# Fitting a minibinder to thiamine-monophosphate kinase

A tryptophan sits on one helix of thiamine-monophosphate kinase from Gammaproteobacteria, the only one in the site explored here. The site also includes nonpolar helix faces, a short strand and a tail rich in aromatic residues.

The target sequence: MAHEFDLIRTFFQPLSQVATQDVGIGDDGAVLSCPPRQQLVVVTDTMVEGVHFPLETAPEDIGWKALAVNLSDLAAMAAKPAFFSLALSLPESKNHQAWLKAFSSGLRDLAEHHQVPLIGGDTTRSDRLTVTVTAHGWVPEGQALLRSGARPGDGLYVSGYIGDGALGLMVVNEALDAEAYAGALQKLNRPEPRVALGALLADLASSAIDVSDGLLADIAHLLEASQCGCELDVATVPYSQIMQGYLAQNAQAWALPLTGGDDYELCFTVPAEKEALLKERIQPLNLPITEIGRITAGTGVVLKNAPKGVQTLEHLGFQHF

The starting 63-residue minibinder: MARVGQPKKLKNGITYIIILIYDDDDDDDDDIESVLFFARDLKGIWWGSVDTVEEALELIESL

Co-folded model of the target and the binder:
């Protein structure tokens, strides 16, 4: 293993571009200025090789995604990303400069784009690659978006396109052609966290969640926290051209994009009186924002306009492994 | 009409969701026409249609 100080200096210290009055990597801890009248949002996710991402995943994509999933959580809370720390557990097979350079480049690419410095962490030995990022963001006092707060009559919205992460996983598993589905593979491996959208939602949305476990699953989490239900119009869910092509050949799998993970889009609710303002404010983002349903007083998710005729396949059981 | 069951995660890392399809011609909410399931992990995506929730759960548990 490279000497720990050499590892930190070579691959991680360049990511630690903190403000002049702050202390980043290089001491026993980081020292960071706290802006007045702000609250700190703290998020942590652990990615375990073979559990949360495929064994074949490129190290630069692992680095990107480890930060991206945390930035997505911050975006869902309307927090401005500020800094992050990294705990890396490394197997011997990956304990070499080529792997560490690639991994850190993925972190750097996303961190520099969002101006989020690395401020510390730890590297340890393990039999399995494990990547834990703890990220922090600032939100004005009392303005964090929560999963709670949706009320009957609120519009239900989602950003971007839904389901391509699931198709990307099918590419990894060689069930789909990599060239034809390259965009889906990119969504799986290098999701774009919706930080700019999250910032706009702070005074517009009544609740939010990032879509990581699948649209239906994450809506269910939001509804549980808000103590309400929703009607979701399946016909309105935004699909990429790649997903539309897939479903045209696989109509029986209409619920696959709704249940597949790794989207990292935002799902949020907006009071009816603020929907016109939302439409005005999102124009500069050049990002699809789609109303897919409405919050109700009941419980659970009710699907509207689900394809009925496309269930003409008999009760076949499993089609894929 | 379709209703979505609560998302679940098995100890082996498989996640799944069940969708209940109700008979539109029946006034009784208890009449389930069919049950869709979608289950996944990193190695596969399994989906299908069965007659009952119990059948769906048996198939999912067998993964």
């Amino acid at each position: 293993m490279a000497h720990e100080f050499d590892l930190i200096r070579t691959f991680f210290q360049p990511l630690s571009q903190v403000a002049t009055q702050d202390v980043g990597i290089g001491d026993d801890g980081a020292v960071l200025s706290c802006p007045p009248r702000q609250q700190l949002v703290v998020v942590t996710d652990t990615m375990v090789e073979g559990v949360h991402f495929p064994l074949e995943t490129a190290p630069e994509d692992i680095g990107w995604k480890a930060l991206a999933v945390n930035l997505s959580d911050l975006a869902a809370m309307a927090a401005k990303p500020a800094f992050f720390s990294l705990a890396l557990s490394l197997p011997e097979s990956k304990n070499h400069q080529a792997w560490l350079k690639a991994f850190s480049s993925g972190l750097r690419d996303l961190a520099e784009h969002h101006q989020v410095p690395l401020i510390g962490g730890d590297t340890t030995r393990s039999d399995r690659l494990t990547v834990t990022v703890t990220a922090h963001g600032w939100v004005p006092e009392g303005q964090a978006l929560l999963r709670s707060g949706a009320r009957p009559g609120d519009g239900l919205y989602v950003s971007g396109y839904i389901g391509d992460g699931a198709l990307g996983l099918m590419v990894v598993n060689e069930a789909l052609d990599a060239e034809a589905y390259a965009g889906a593979l990119q969504k799986l491996n290098r999701p774009e966290p919706r930080v700019a959208l999250g910032a706009l939602l702070a005074d517009l949305a009544s609740s939010a969640i990032d879509v990581s476990d699948g649209l239906l699953a994450d809506i269910a989490h939001l509804l549980e926290a808000s103590q309400c239900g929703c009607e979701l119009d399946v016909a309105t869910v935004p699909y990429s051209q790649i997903m539309q092509g897939y479903l045209a050949q696989n109509a029986q799998a209409w619920a696959l994009p709704l249940t597949g993970g790794d989207d990292y889009e935002l799902c949020f609710t907006v009071p009816a009186e603020k929907e016109a303002l939302l439409k005005e404010r999102i124009q500069p983002l050049n990002l699809p924002i789609t109303e897919i349903g409405r919050i109700t007083a009941g419980t659970g998710v009710v699907l509207k306009n689900a394809p009925k005729g496309v269930q003409t396949l008999e009760h076949l059981g499993f089609q894929h492994f | 009409m379709a209703r979505v069951g609560q998302p679940k995660k098995l100890k082996n890392g498989i996640t799944y969701i069940i969708i209940l399809i109700y008979d539109d011609d029946d006034d009784d909410d208890d009449d389930i026409e069919s049950v869709l399931f979608f289950a996944r992990d990193l190695k596969g995506i399994w989906w299908g249609s069965v007659d009952t929730v119990e059948e769906a759960l048996e198939l999912i548990e067998s993964l």

All structures and effects on binding described here are computer predictions, and none is a laboratory measurement.

At the start, the binder's first strand pairs with target V301 and L303, while its fourth and fifth strands lie against the helices and tail. Binder L36 touches the tryptophan, W254. Each mutant is made from, and compared with, the best design so far, called the baseline.

## The fourth strand

The first mutant, F37Y with D51N, ranks about the same, so the baseline stays. Binder F37 rests on target F318, a contact that tyrosine does not keep and that binder L59 and L63 also lose. Position 51 has no lasting contact either way. These links to F318 seem to count for little.

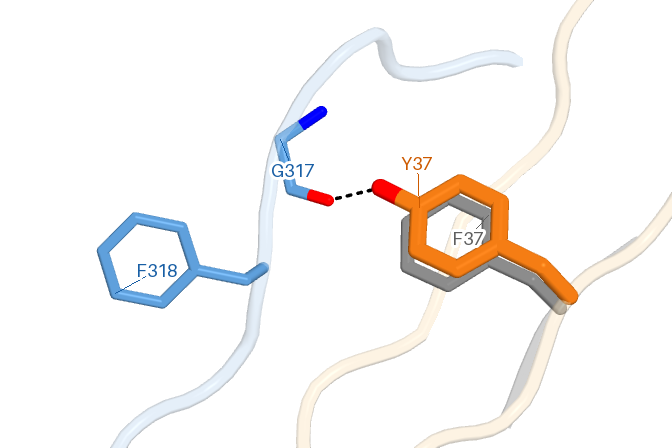
Binder F37Y beside target G317 and F318, with the old side chain gray, the new one orange and target residues blue. Here and below, any dashes link polar atoms that lie close in one sampled model; only those that persist from model to model count as bonds in the text.

F38M with R40Y ranks worse. Methionine meets the same target residues as phenylalanine: A255, L256 and T259. Tyrosine gains a hydrogen bond to target D262 but gives up arginine's bonds to the backbone of D213 and T259. Arginine is well suited to donating hydrogen bonds to backbone oxygens, so that loss is a plausible cause, although F38M may contribute.

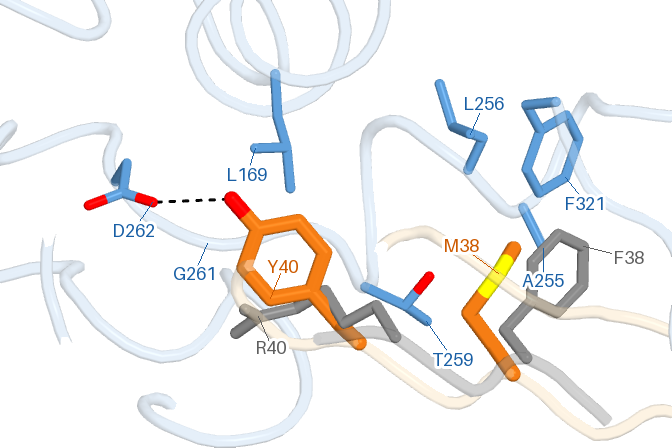
Binder R40Y and F38M among target L169, A255, L256, T259 and D262.

## The fifth strand and the loop before it

Pairing L42I with W47Q gives a mutant that ranks better and becomes the baseline. Isoleucine keeps target F53 and P54 and adds L169, while leaving G50 through H52 and N173. Where tryptophan leans on target A253 and Q319, glutamine hydrogen-bonds to Q319 and the backbone of Q252, and touches F321. Binder positions 45 and 47 also form backbone bonds to the tail. These may outweigh the lost salt bridge between binder D24 and target K308.

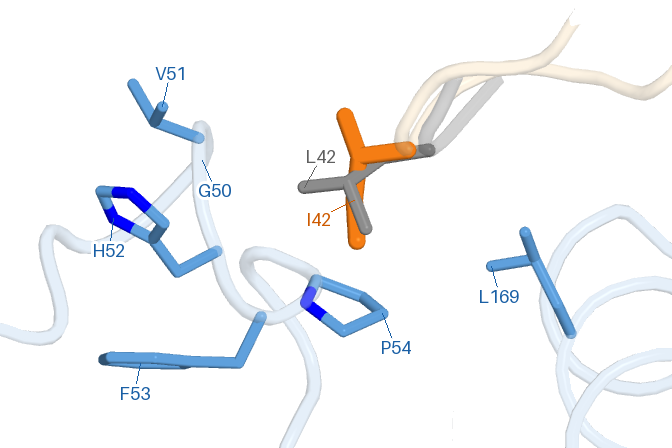
Binder L42I beside target G50 through P54 and L169.

With P7H, I21V, E33D and G44I, the design ranks far worse and is set aside. In the baseline, binder P7 sits on target A217 and A220, E33 lies near the like-charged target E314, G44 grazes target N173 and H320, and I21 has no stable partner. The mutant cannot be placed reliably, so contacts offer no explanation. Crowding at position 7 or 44 is one guess.

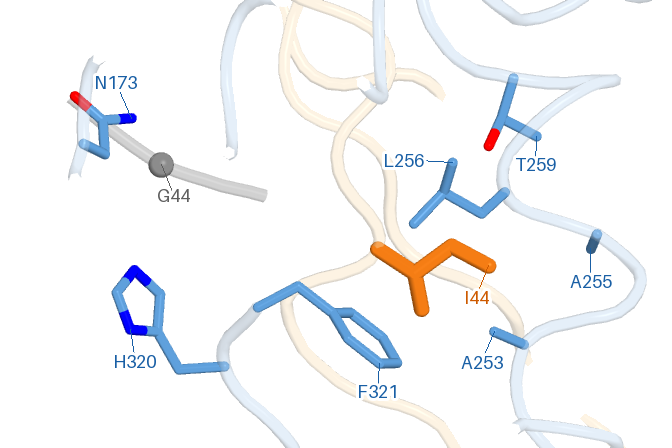
Binder G44I, laid onto the baseline's pose, near target N173, H320 and F321.

A2I plus I45L ranks better, and both replacements carry forward. Position 2 keeps its backbone bond and packing with target L303. Leucine at 45 retains target M170, L256 and F321 and also reaches A166. It branches farther from the backbone than isoleucine, which may suit this nonpolar patch, though neither replacement is tested alone.

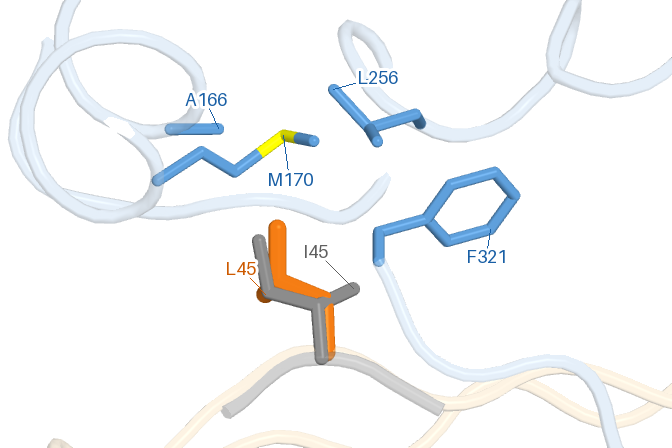
Binder I45L among target A166, M170, L256 and F321.

## Around the tryptophan and the aromatic tail

The combination of R3K, L36F, F37Y and G44Y ranks worse. Lysine loses arginine's hydrogen bond to the target T299 backbone. Phenylalanine at 36 stays on target W254 but trades V310 for A255 and L313. Neither tyrosine holds a target contact, and binder L45 and Q47 lose their backbone bonds to the tail. Added bulk may be disturbing the fifth strand's fit.

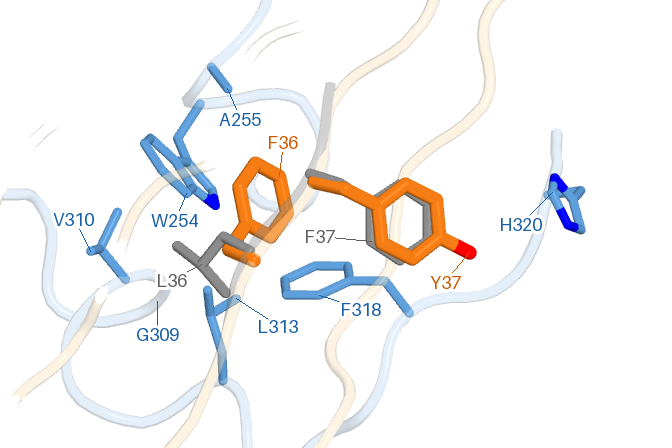
Binder L36F and F37Y near target W254, A255, V310, L313 and F318.

S34E with F37W leaves the ranking essentially unchanged and is not kept. Glutamate brushes target Q311 and L313, where serine has no regular partner. Tryptophan takes over phenylalanine's contact with target F318, while binder L59 loses its own. The larger ring appears to be tolerated.

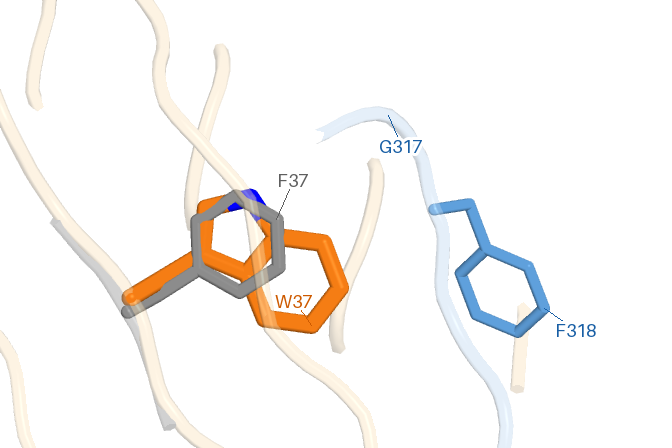
Binder F37W beside target G317 and F318.

L45I together with L63F ranks worse. Back as isoleucine, position 45 keeps target M170 and L256 but loses A166 and F321, including the backbone bond. Position 63 comes away from target F318. The result supports a preference for leucine at 45, though L63F may share the blame.

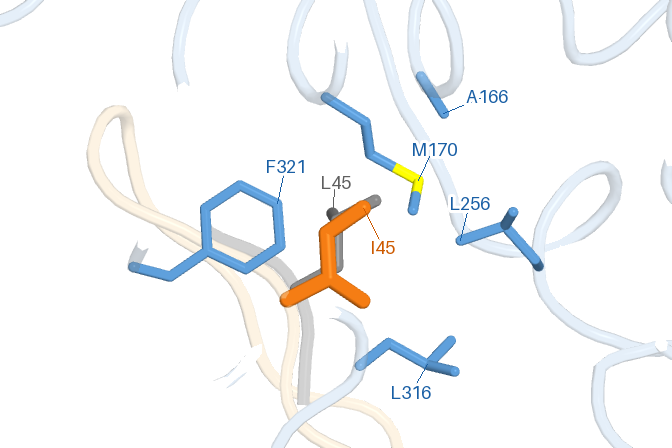
Binder L45I with target A166, M170, L256 and F321.

## The paired strand and the nonpolar patches

A mutant carrying I2S and L36R ranks far worse. Serine preserves both the backbone bond and the packing with target L303. Arginine, however, only skims target W254 and V310, which leucine sits against. A charge on this nonpolar patch looks like the larger problem, although serine also offers less nonpolar surface than isoleucine.

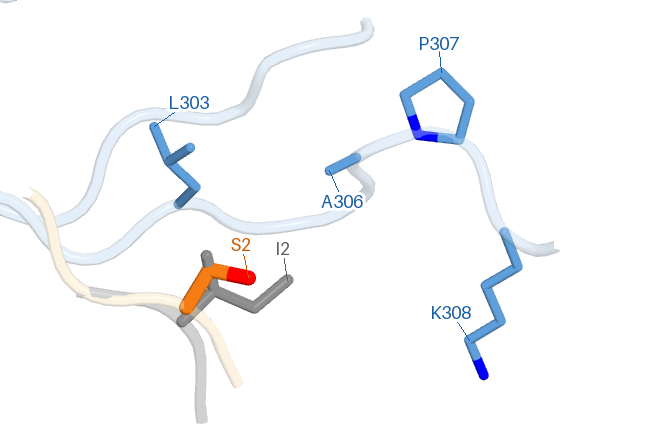
Binder I2S near target L303, A306, P307 and K308.

I42R with L59T also ranks far worse. Isoleucine covers target V51, F53 and P54, whereas arginine holds only V51, adding a hydrogen bond to its backbone. Threonine at 59 loses target F318, and backbone bonds from binder K43 to target N173 and binder L45 to target F321 disappear. The new polar contact probably cannot repay these losses.

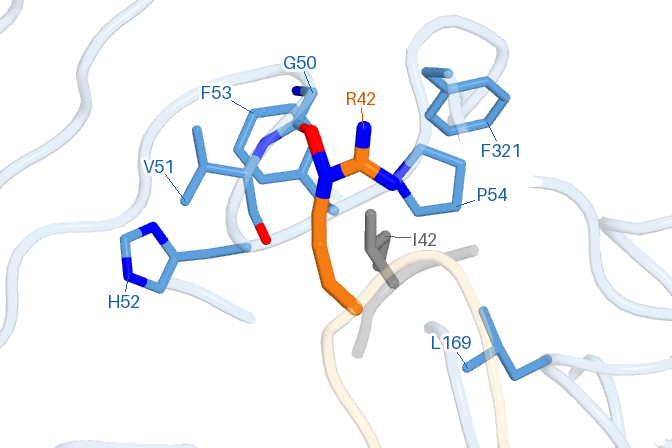
Binder I42R beside target V51, H52, F53 and P54.

Combining L36Q and I42V makes the design rank worse. Glutamine hydrogen-bonds to target W254 in place of leucine's packing on W254 and V310. Valine keeps isoleucine's partners and adds target H52. Suspicion therefore falls mainly on position 36, where a hydrogen bond seems a poor substitute for leucine's fit.

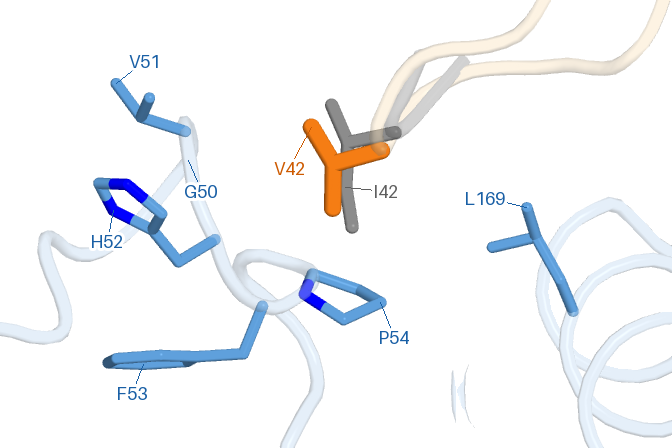
Binder I42V beside target V51, H52, F53 and P54.

## Across the binder's sheet

D27P, F37W, L45I and Q47F together rank worse. Position 27 remains off the interface, and position 37 still meets target F318. Isoleucine at 45 loses target A166, L256 and the backbone bond to F321. Phenylalanine at 47 lies against target A253, L316, Q319 and F321 but makes none of glutamine's hydrogen bonds. Either fifth-strand replacement could account for the decline.

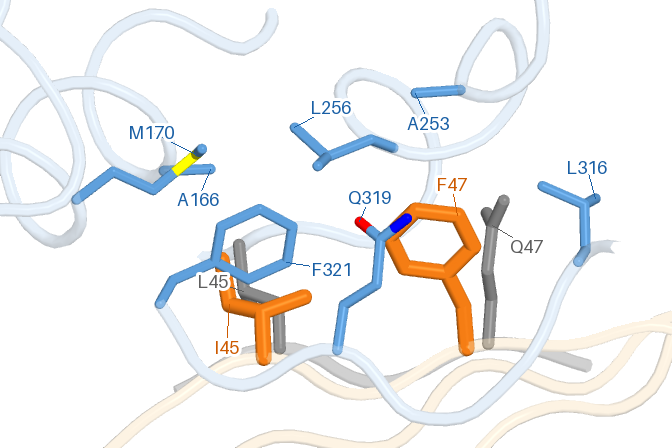
Binder Q47F and L45I among target M170, A253, L316, Q319 and F321.

The mutant with R3V, I19M, L36E and K43R ranks far worse. Valine loses arginine's bond to target T299, and glutamate leaves target W254 and V310 for Q311. Methionine retains target L303, while position 43 keeps its backbone bond to target N173 and adds one to H320. Positions 3 and 36 are the likelier causes, and both also change in earlier mutants that rank worse.

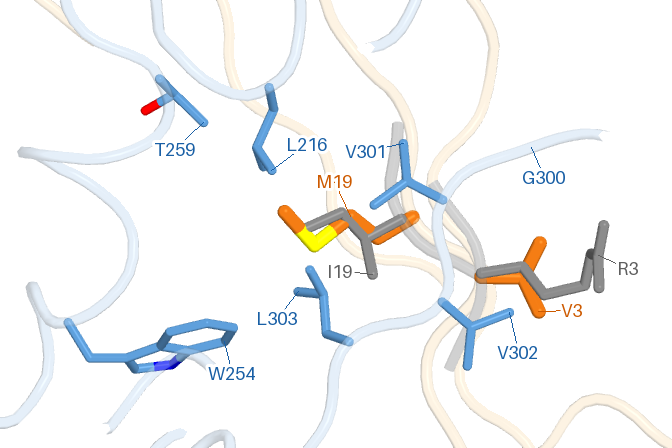
Binder I19M and R3V near target L216, V301, V302 and L303.

After W46Q and Q47L, the design again ranks far worse. Glutamine at 46 drops tryptophan's contacts with target F318 and H320. Leucine at 47 touches only target L316, without the hydrogen bonds to Q252 and Q319. Binder R40 also loses its bond to target T259, suggesting that the disturbance spreads beyond the tail.

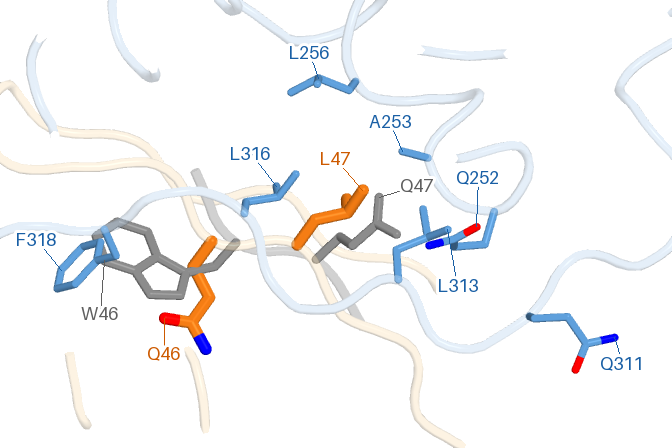
Binder Q47L and W46Q near target Q252, A253, L316 and F318.

## The rim of the interface

D23K, D27P, F37W and L57E produce a mutant that ranks better and becomes the baseline. Positions 23, 27 and 57 have no persistent target contact before or after. Binder positions 37 and 59 lose target F318, and binder W46 loses target H320, so the contacts do not explain the gain. Lysine and proline might help the binder's own fold by easing charge repulsion in its aspartate-rich loop.

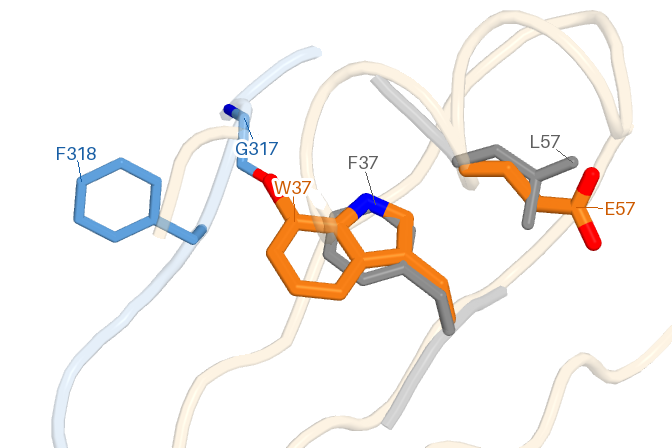
Binder F37W and L57E, with target G317 and F318.

## What the target wants

That last mutant is the best design overall and ranks far better than the start, with a confidently predicted interface. It carries A2I, D23K, D27P, F37W, L42I, I45L, W47Q and L57E.

Its sequence: MIRVGQPKKLKNGITYIIILIYKDDDPDDDDIESVLWFARDIKGLWQGSVDTVEEAEELIESL

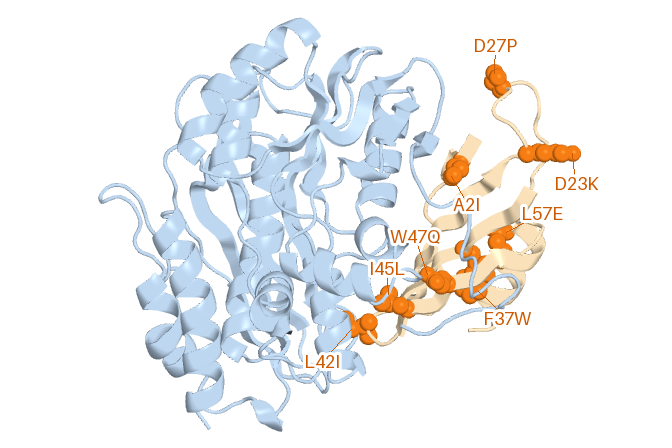
The final complex, with the target pale blue, the binder pale orange and side chains that differ from the start as orange spheres.

The predictions favor a largely nonpolar sheet held in place by hydrogen bonds to the target's backbone. Binder I2 and V4 pair with target L303 and V301, while binder P7, I17, I19 and F38 supply packing. Arginine at 3 reaches the backbone of target T299, arginine at 40 that of D213 and T259, and glutamine at 47 that of Q252.

Medium-sized aliphatic side chains are favored on the nonpolar patches: leucine at 36 against target W254, isoleucine at 42 against target V51, F53 and P54, and leucine at 45 against target M170, L256 and F321. Contact with target F318 appears dispensable.

Because every mutant combines replacements, these preferences remain inferences. For better predicted binding, avoid charge at 36 or 42, polar or aromatic substitutes at 36, isoleucine at 45 and bulk at 44, and preserve the hydrogen-bonding side chains at 3, 40 and 47.